# Fitting a nanobody to a bacterial DUF4864 protein

The starting design is a 124-residue nanobody that lies across helices and a strand of its target, a bacterial DUF4864 domain-containing protein. However plausible they look, all structures and binding effects here are computed predictions, not measurements.

Target sequence: MTTADEAAIADIIQQQLAAFQADDAELAFSFASPDIQAQFQTADQFMGMVQTMYEPVYRPQSVEFGAIQFIRGRPVQAVTVLGPTGTWVTAYYQMEKQPDDTWRIAGCVLAPVEGETI

Starting nanobody: QVQLVESGGGLVQAGGSLRLSCAASGFTSSLRLSAWFRRAPGKEREFVAAINLRTGSAFYTDSVKGRFTISRDHAKNTVSLQMNSLRPEDTAVYYCAAARYLPIPGFESLYDYWGQGTRVTVSA

Predicted starting complex, target first:
Amino acid sequence: MTTADEAAIADIIQQQLAAFQADDAELAFSFASPDIQAQFQTADQFMGMVQTMYEPVYRPQSVEFGAIQFIRGRPVQAVTVLGPTGTWVTAYYQMEKQPDDTWRIAGCVLAPVEGETI
Amino acid sequence: QVQLVESGGGLVQAGGSLRLSCAASGFTSSLRLSAWFRRAPGKEREFVAAINLRTGSAFYTDSVKGRFTISRDHAKNTVSLQMNSLRPEDTAVYYCAAARYLPIPGFESLYDYWGQGTRVTVSA
Repeated sequence: MTTADEAAIADIIQQQLAAFQADDAELAFSFASPDIQAQFQTADQFMGMVQTMYEPVYRPQSVEFGAIQFIRGRPVQAVTVLGPTGTWVTAYYQMEKQPDDTWRIAGCVLAPVEGETI
Repeated sequence: QVQLVESGGGLVQAGGSLRLSCAASGFTSSLRLSAWFRRAPGKEREFVAAINLRTGSAFYTDSVKGRFTISRDHAKNTVSLQMNSLRPEDTAVYYCAAARYLPIPGFESLYDYWGQGTRVTVSA
């Protein structure tokens, strides 16, 4: 993993977080991998999932990027967020490099920070 | 360490209603998300609905939105799926699933526990 790859991964995630803040469903959905796009089919359905299930990344009060780990050959970017209700969670973004060398978000799992409930 | 058992399936005429239940036992305090999936004959299993077990927030696939309601009962460790205005295309085996983290709802591989399924048949 190069420093340029790490910067590109962080940039993709930051752009999606900004798109959530702007309520730009089409832009936010554009950063998702083809598999995620196929599962949800529309940007509005994807945004609905984020708004109902992933509120800490939809409207974070604070965002802190952590380390990247490789899990099953994929880079996973940890991003710790303070959700709108004051609860800390870590979002683990599974990243996927596309054939054109750009990055997309291929998965996300929210996990509690130790001592927190998500 | 968590066991999930579905119930409430059966035969119903189109336009009718059924209520499915998923009873959880074992170490259930670690669960964060519960969901229903279904498999129609000859098709792949598909996502139906999910509920965040902490917040009660629910998410539905478009084809069931407005007809199905997922709900939870913490006291009984159950998750239910109320299915109204049933159509023949709702015929399937319905599976309950649960996860210890909050995964993207439609991705089957991210669920830790699965029930054995309950059959729903909707006749024309």

Numbering runs sequentially along each chain, without an antibody scheme. In the binder's CDR2 loop, Phe59 rests on a helical patch made of target Phe40, Gln45, Gly48, Met49 and Met53. In CDR3, Tyr101 and Leu102 follow the target's strand, while Ile104, Pro105 and Phe107 reach its helices.

Each variant makes one change to the template, meaning the best design so far, and is compared with it.

## CDR2 and the target's strand

Does F59T make the nanobody a weaker binder?

Result: Yes, it is predicted to be far weaker. Binder Phe59 spreads its ring over the largely nonpolar helical patch, and with threonine there, no reliable binding arrangement emerges. A small, partly polar side chain probably cannot cover that surface.

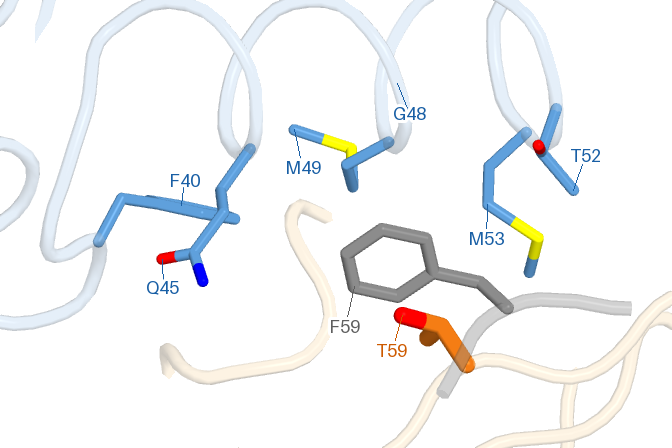
F59T, with the old side chain in gray, the new one in orange, and target residues including Phe40, Met49 and Met53 in blue. Dashes in these pictures mark polar contacts in a single prediction; the discussion ignores those that don't recur across predictions.

Does T55R push affinity up or down?

Result: Up, by a large predicted margin. Thr55 in CDR2 has no consistent partner, whereas the longer, positively charged arginine forms a salt bridge with target Glu55, a likely source of the gain. Binder Ser57 also gains a hydrogen bond to the backbone of target Thr52, and binder Leu102 meets target Ile118. This variant becomes the template.

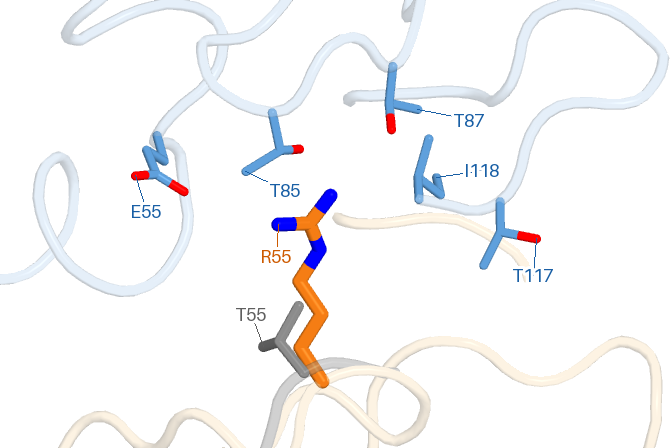
T55R beside target Glu55, Thr85, Thr87, Thr117 and Ile118.

Is it true that Y101S leaves binding unaffected?

Result: No, predicted binding drops. The binder's tyrosine lies against target Val109, Ala111 and Pro112, while serine only grazes target Val109 and Leu110. This nonpolar stretch appears to reward a broad ring, and Tyr101 stays.

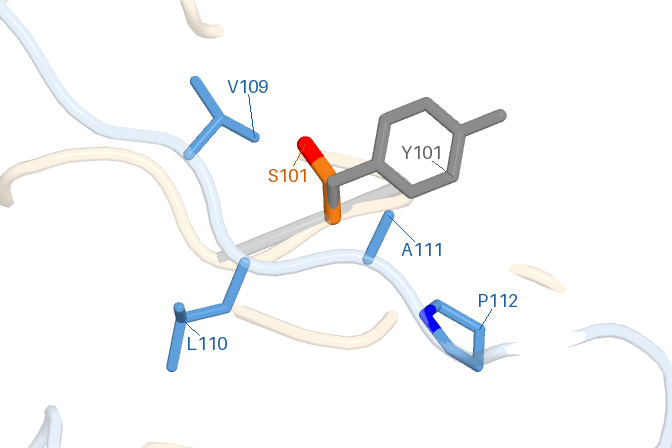
Y101S beside target Val109, Leu110, Ala111 and Pro112.

Does F59V compromise binding?

Result: Yes, severely, according to the prediction. Replacing the ring on the helical patch again leaves the complex without a dependable structure. Valine is nonpolar, so greasiness alone seems insufficient without phenylalanine's size and flat face.

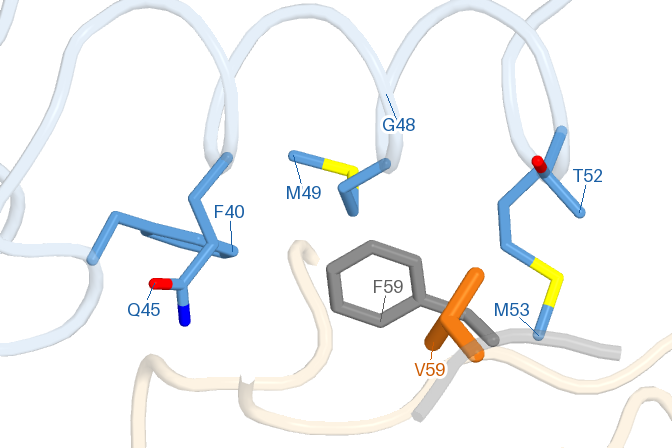
F59V with target Phe40, Gln45, Met49 and Met53.

Is the nanobody a weaker binder with R54H?

Result: Not weaker, just about equivalent in the prediction. Arg54 in CDR2 leans on target Thr117, while histidine finds no lasting partner, and binder Ile104 loses touch with target Ile36. These losses appear to cost little. The template keeps arginine.

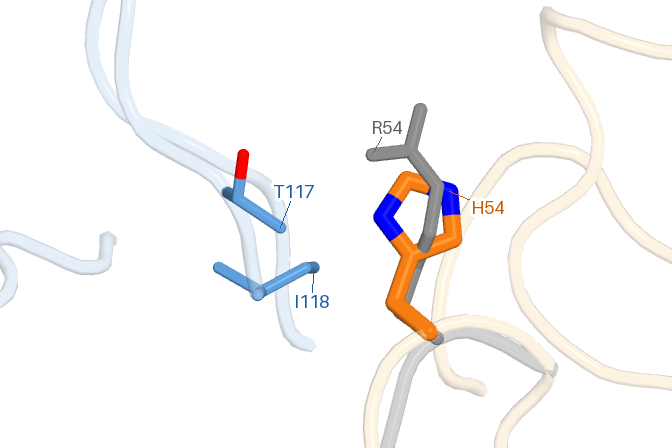
R54H near target Thr117 and Ile118.

## CDR3 and the surroundings of target Met53

Which way does L102I move affinity?

Result: Predicted affinity goes up. This CDR3 residue keeps its backbone hydrogen bonds to target Tyr54 and Leu110, and still nestles against target Leu110 and Ile118. Isoleucine adds packing against that tyrosine, while binder Leu33 regains contact with target Met53. Branching closer to the backbone may fit this hydrophobic spot better. The change is carried forward.

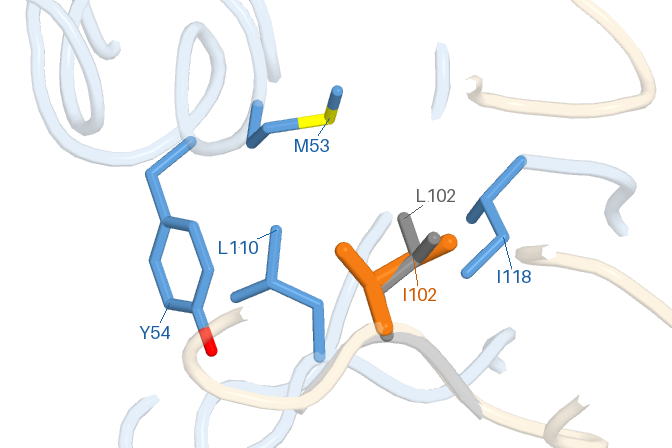
L102I among target Met53, Tyr54, Leu110 and Ile118.

Would binding be unaffected by G106N?

Result: No, it is expected to drop. Gly106 in CDR3 only brushes target Gln39. Asparagine reaches target Phe40, but binder Ile104 parts from target Cys108, and binder Leu110 from target Val109. Making room for a side chain may shift the loop away from the strand.

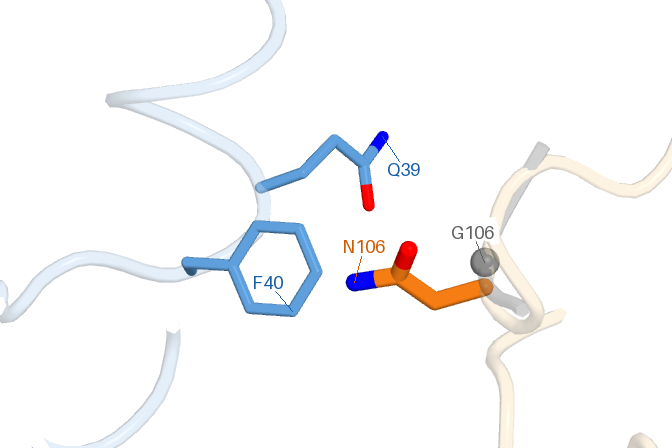
G106N next to target Gln39 and Phe40.

Does L33T compromise binding?

Result: No, modelled binding is essentially intact. Leu33 in CDR1 touches target Met53, a contact threonine does not sustain, and binder Tyr101 also slips off target Val109. Neither loss seems decisive, and the template retains leucine.

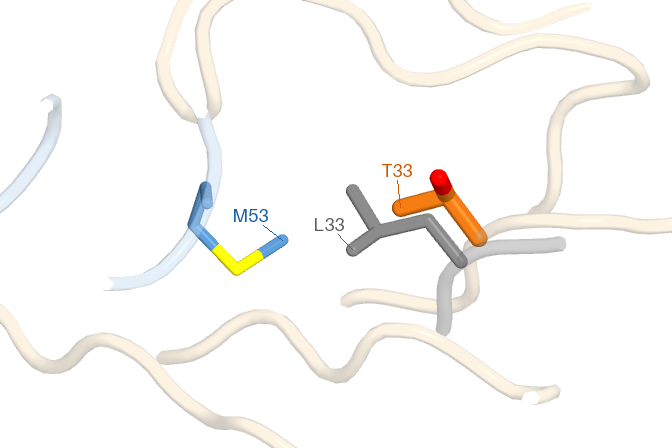
L33T beside target Met53.

Does I102R make this a weaker binder?

Result: Yes, much weaker by prediction. Arginine preserves the backbone hydrogen bonds but gives up isoleucine's packing against target Tyr54. Binder Leu33 and Leu110 also lose target Met53 and Val109, respectively. Placing a charge among nonpolar side chains is probably costly.

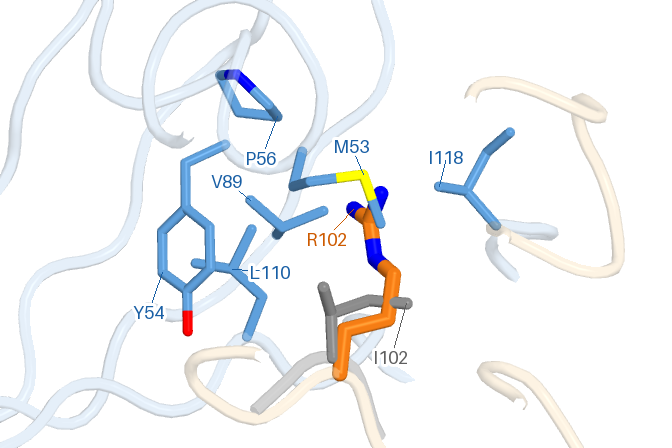
I102R among target Met53, Tyr54, Pro56, Val89, Leu110 and Ile118.

Does I51V send affinity up or down?

Result: Neither direction, the prediction suggests. Isoleucine and valine both merely skim target Met53, so trimming this CDR2 side chain alters little at the interface. The template is unchanged.

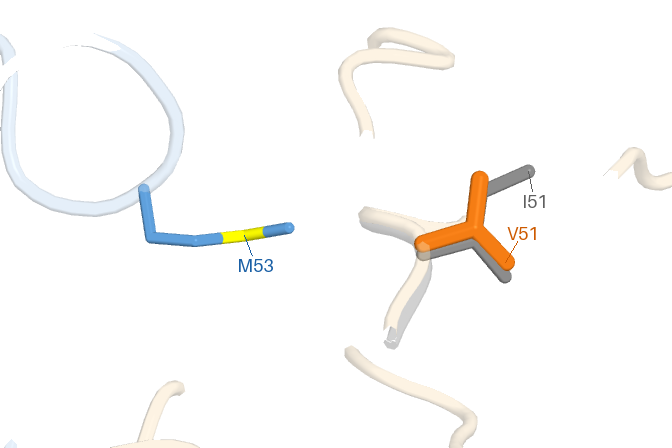
I51V near target Met53.

## The helical face around target Phe40

Is it true that F59Y makes no difference to binding?

Result: No, computed binding falls. Tyrosine keeps phenylalanine's contacts across the helical patch and adds hydrogen bonds to target Gln45, including its backbone. The contacts therefore do not explain the decline. One possibility is that the new bonds fail to repay the cost of taking the hydroxyl out of water.

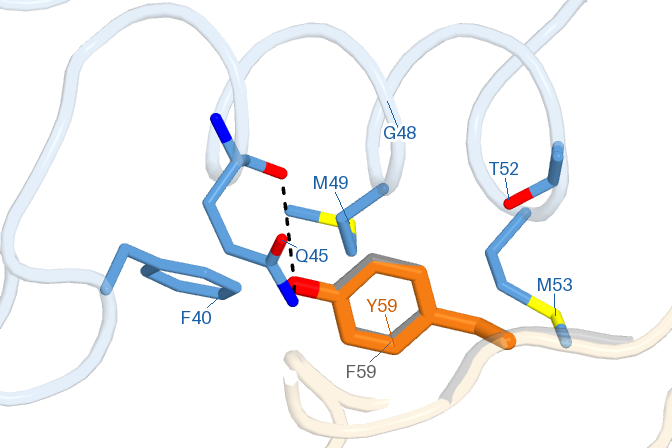
F59Y with target Phe40, Gln45, Gly48, Met49 and Met53.

Is binding compromised by G106R?

Result: Yes, the predicted loss is large. Unlike glycine, arginine presses against target Gln39 and Phe40 and hydrogen-bonds to target Gln45. Binder Asp62 and Pro103 gain contacts too. However, binder Ile104 loses its packing and backbone hydrogen bond with target Cys108, and binder Leu110 leaves target Val109. As with asparagine, contacts on the helices seem to come at the expense of the strand.

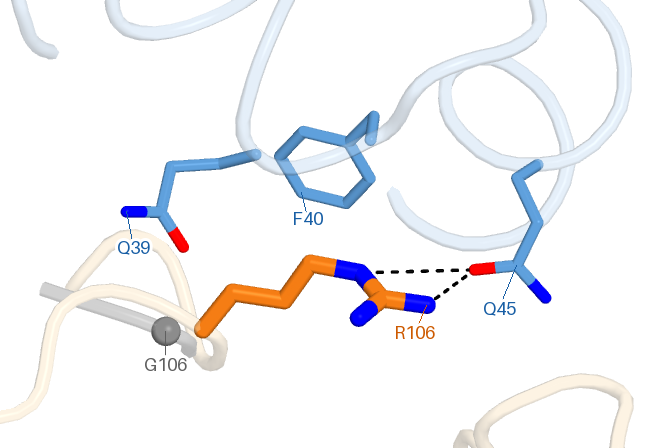
G106R beside target Gln39, Phe40 and Gln45.

Does F59V weaken the binder now that the template includes L102I?

Result: Yes, it is again predicted to be far weaker. This time there is a structure to inspect: valine reaches only target Thr52 and Met53, abandoning most of the ring's patch. Binder Tyr60 loses its backbone hydrogen bond to target Gln45, and binder Ile102 its packing against target Tyr54, suggesting that Phe59 helps seat other residues too.

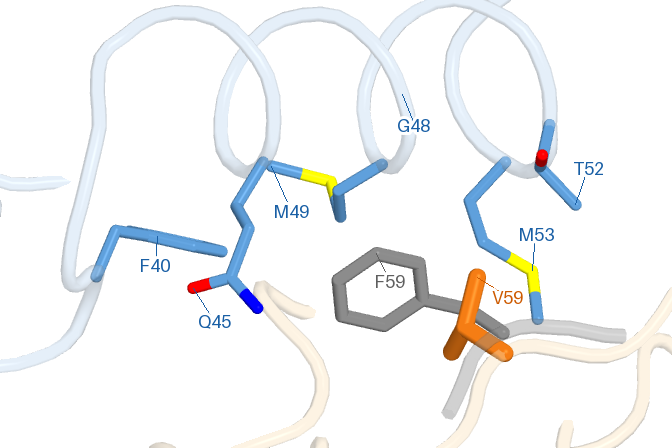
F59V with target Phe40, Gln45, Met49, Thr52 and Met53.

## CDR3 along the strand

Does P103V raise or lower affinity?

Result: It raises predicted affinity greatly. Binder Pro103 makes only glancing contact with target Tyr54, Cys108 and Val109. Valine settles against Val109 and takes over from binder Ile102 in making a backbone hydrogen bond to Tyr54. Target Met53 trades binder Phe59 for Ile102, binder Ser57 closes on target Thr52, and binder Arg32 releases target Ile118. Valine favors extended backbones, so it may suit a segment running beside a strand better than proline does. This variant becomes the template.

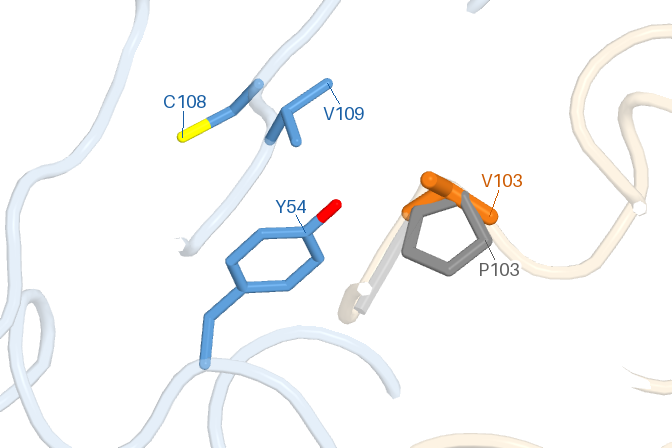
P103V beside target Tyr54, Cys108 and Val109.

Would I102W leave binding as it is?

Result: No, predicted binding drops sharply. Tryptophan holds on to target Leu110 and reaches Pro112, but loses isoleucine's contacts with target Met53 and Tyr54. Binder Val103 loses its hydrogen bond to that tyrosine, and binder Tyr101 and Phe107 also shed contacts. The ring is probably too bulky for the site.

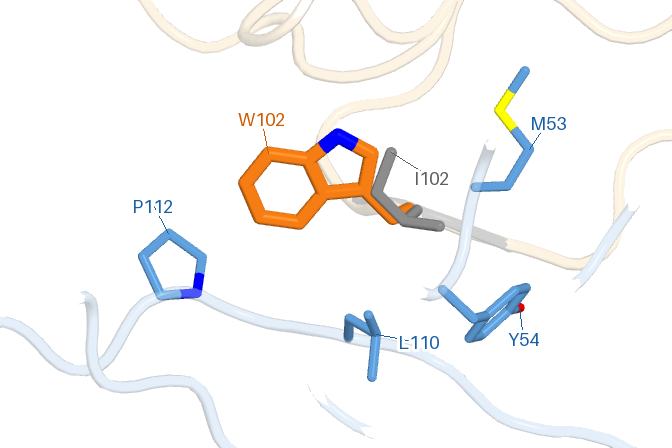
I102W among target Met53, Tyr54, Leu110 and Pro112.

Does Y101T impair binding?

Result: Yes, modelled binding suffers. The binder's tyrosine spans target Val109 through Pro112, whereas threonine reaches only Val109. As with serine, a short side chain seems to leave too much of this surface uncovered.

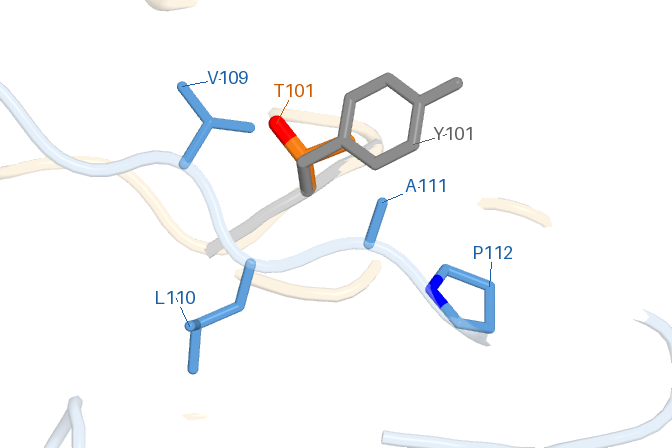
Y101T beside target Val109, Leu110, Ala111 and Pro112.

## The base of CDR2

Does A50R make the nanobody a weaker binder?

Result: Yes, far weaker in the prediction. Binder Ala50 sits just within reach of target Met53, and the arginine variant yields no trustworthy placement on the target. A long, charged side chain may simply have no room here.

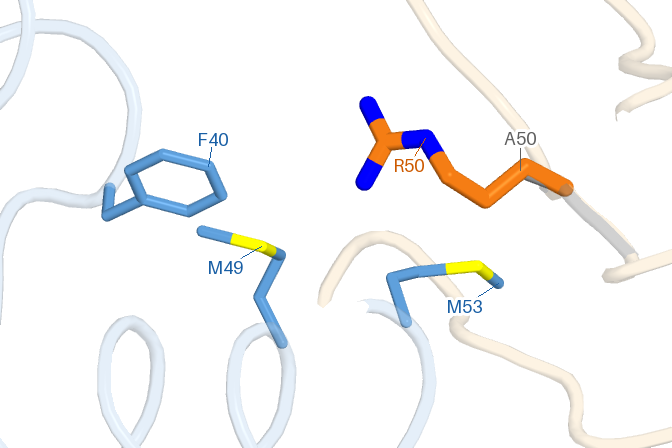
A50R laid onto the earlier design's pose, with target Phe40, Met49 and Met53.

Does N52S push affinity up or down?

Result: Neither, as predicted affinity stays about level. Binder Asn52 lightly touches target Thr52 and Met53, and serine brushes only the latter. Binder Arg32 regains target Ile118 without evident benefit, so the template keeps asparagine.

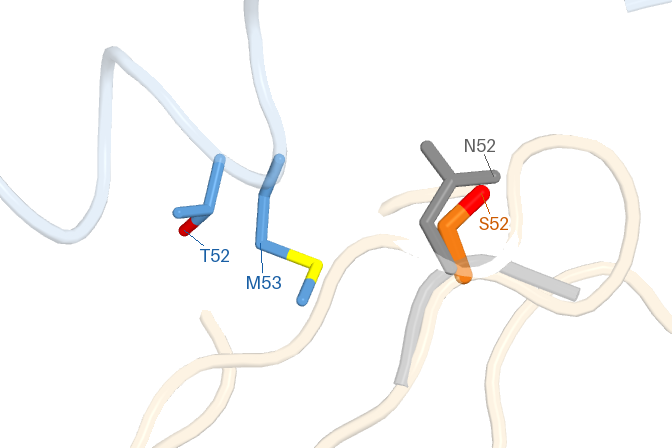
N52S near target Thr52 and Met53.

## The whole interface

The best design overall carries T55R/L102I/P103V. It is predicted to bind far better than the start, and its interface is modelled with confidence.

Final nanobody: QVQLVESGGGLVQAGGSLRLSCAASGFTSSLRLSAWFRRAPGKEREFVAAINLRRGSAFYTDSVKGRFTISRDHAKNTVSLQMNSLRPEDTAVYYCAAARYIVIPGFESLYDYWGQGTRVTVSA

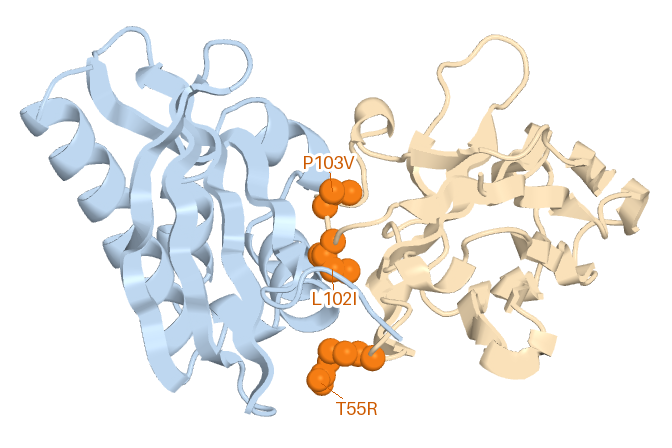
The final complex, with the target in pale blue, the binder in pale orange and the side chains that differ from the start as orange spheres.

On the target's helical face, the predictions favor phenylalanine at binder position 59. Threonine and valine fare far worse, and even tyrosine falls short. They also favor arginine at binder position 55, where a long, positive side chain can reach target Glu55.

Along the strand, they favor a broad aromatic residue at binder position 101, followed by the branched, nonpolar Ile102 and Val103. Together these combine hydrophobic packing with backbone hydrogen bonds to target Leu110 and Tyr54. Binder positions 33, 51, 52 and 54 tolerate the one substitution tried at each.

The changes to avoid, by these predictions, are shrinking the binder's rings at 59 and 101, putting charge or great bulk at 102, and crowding the places held by Ala50 and Gly106. This target appears to want its helical patch covered and CDR3 seated closely along its strand, and extra contacts that disturb that seating are a poor trade.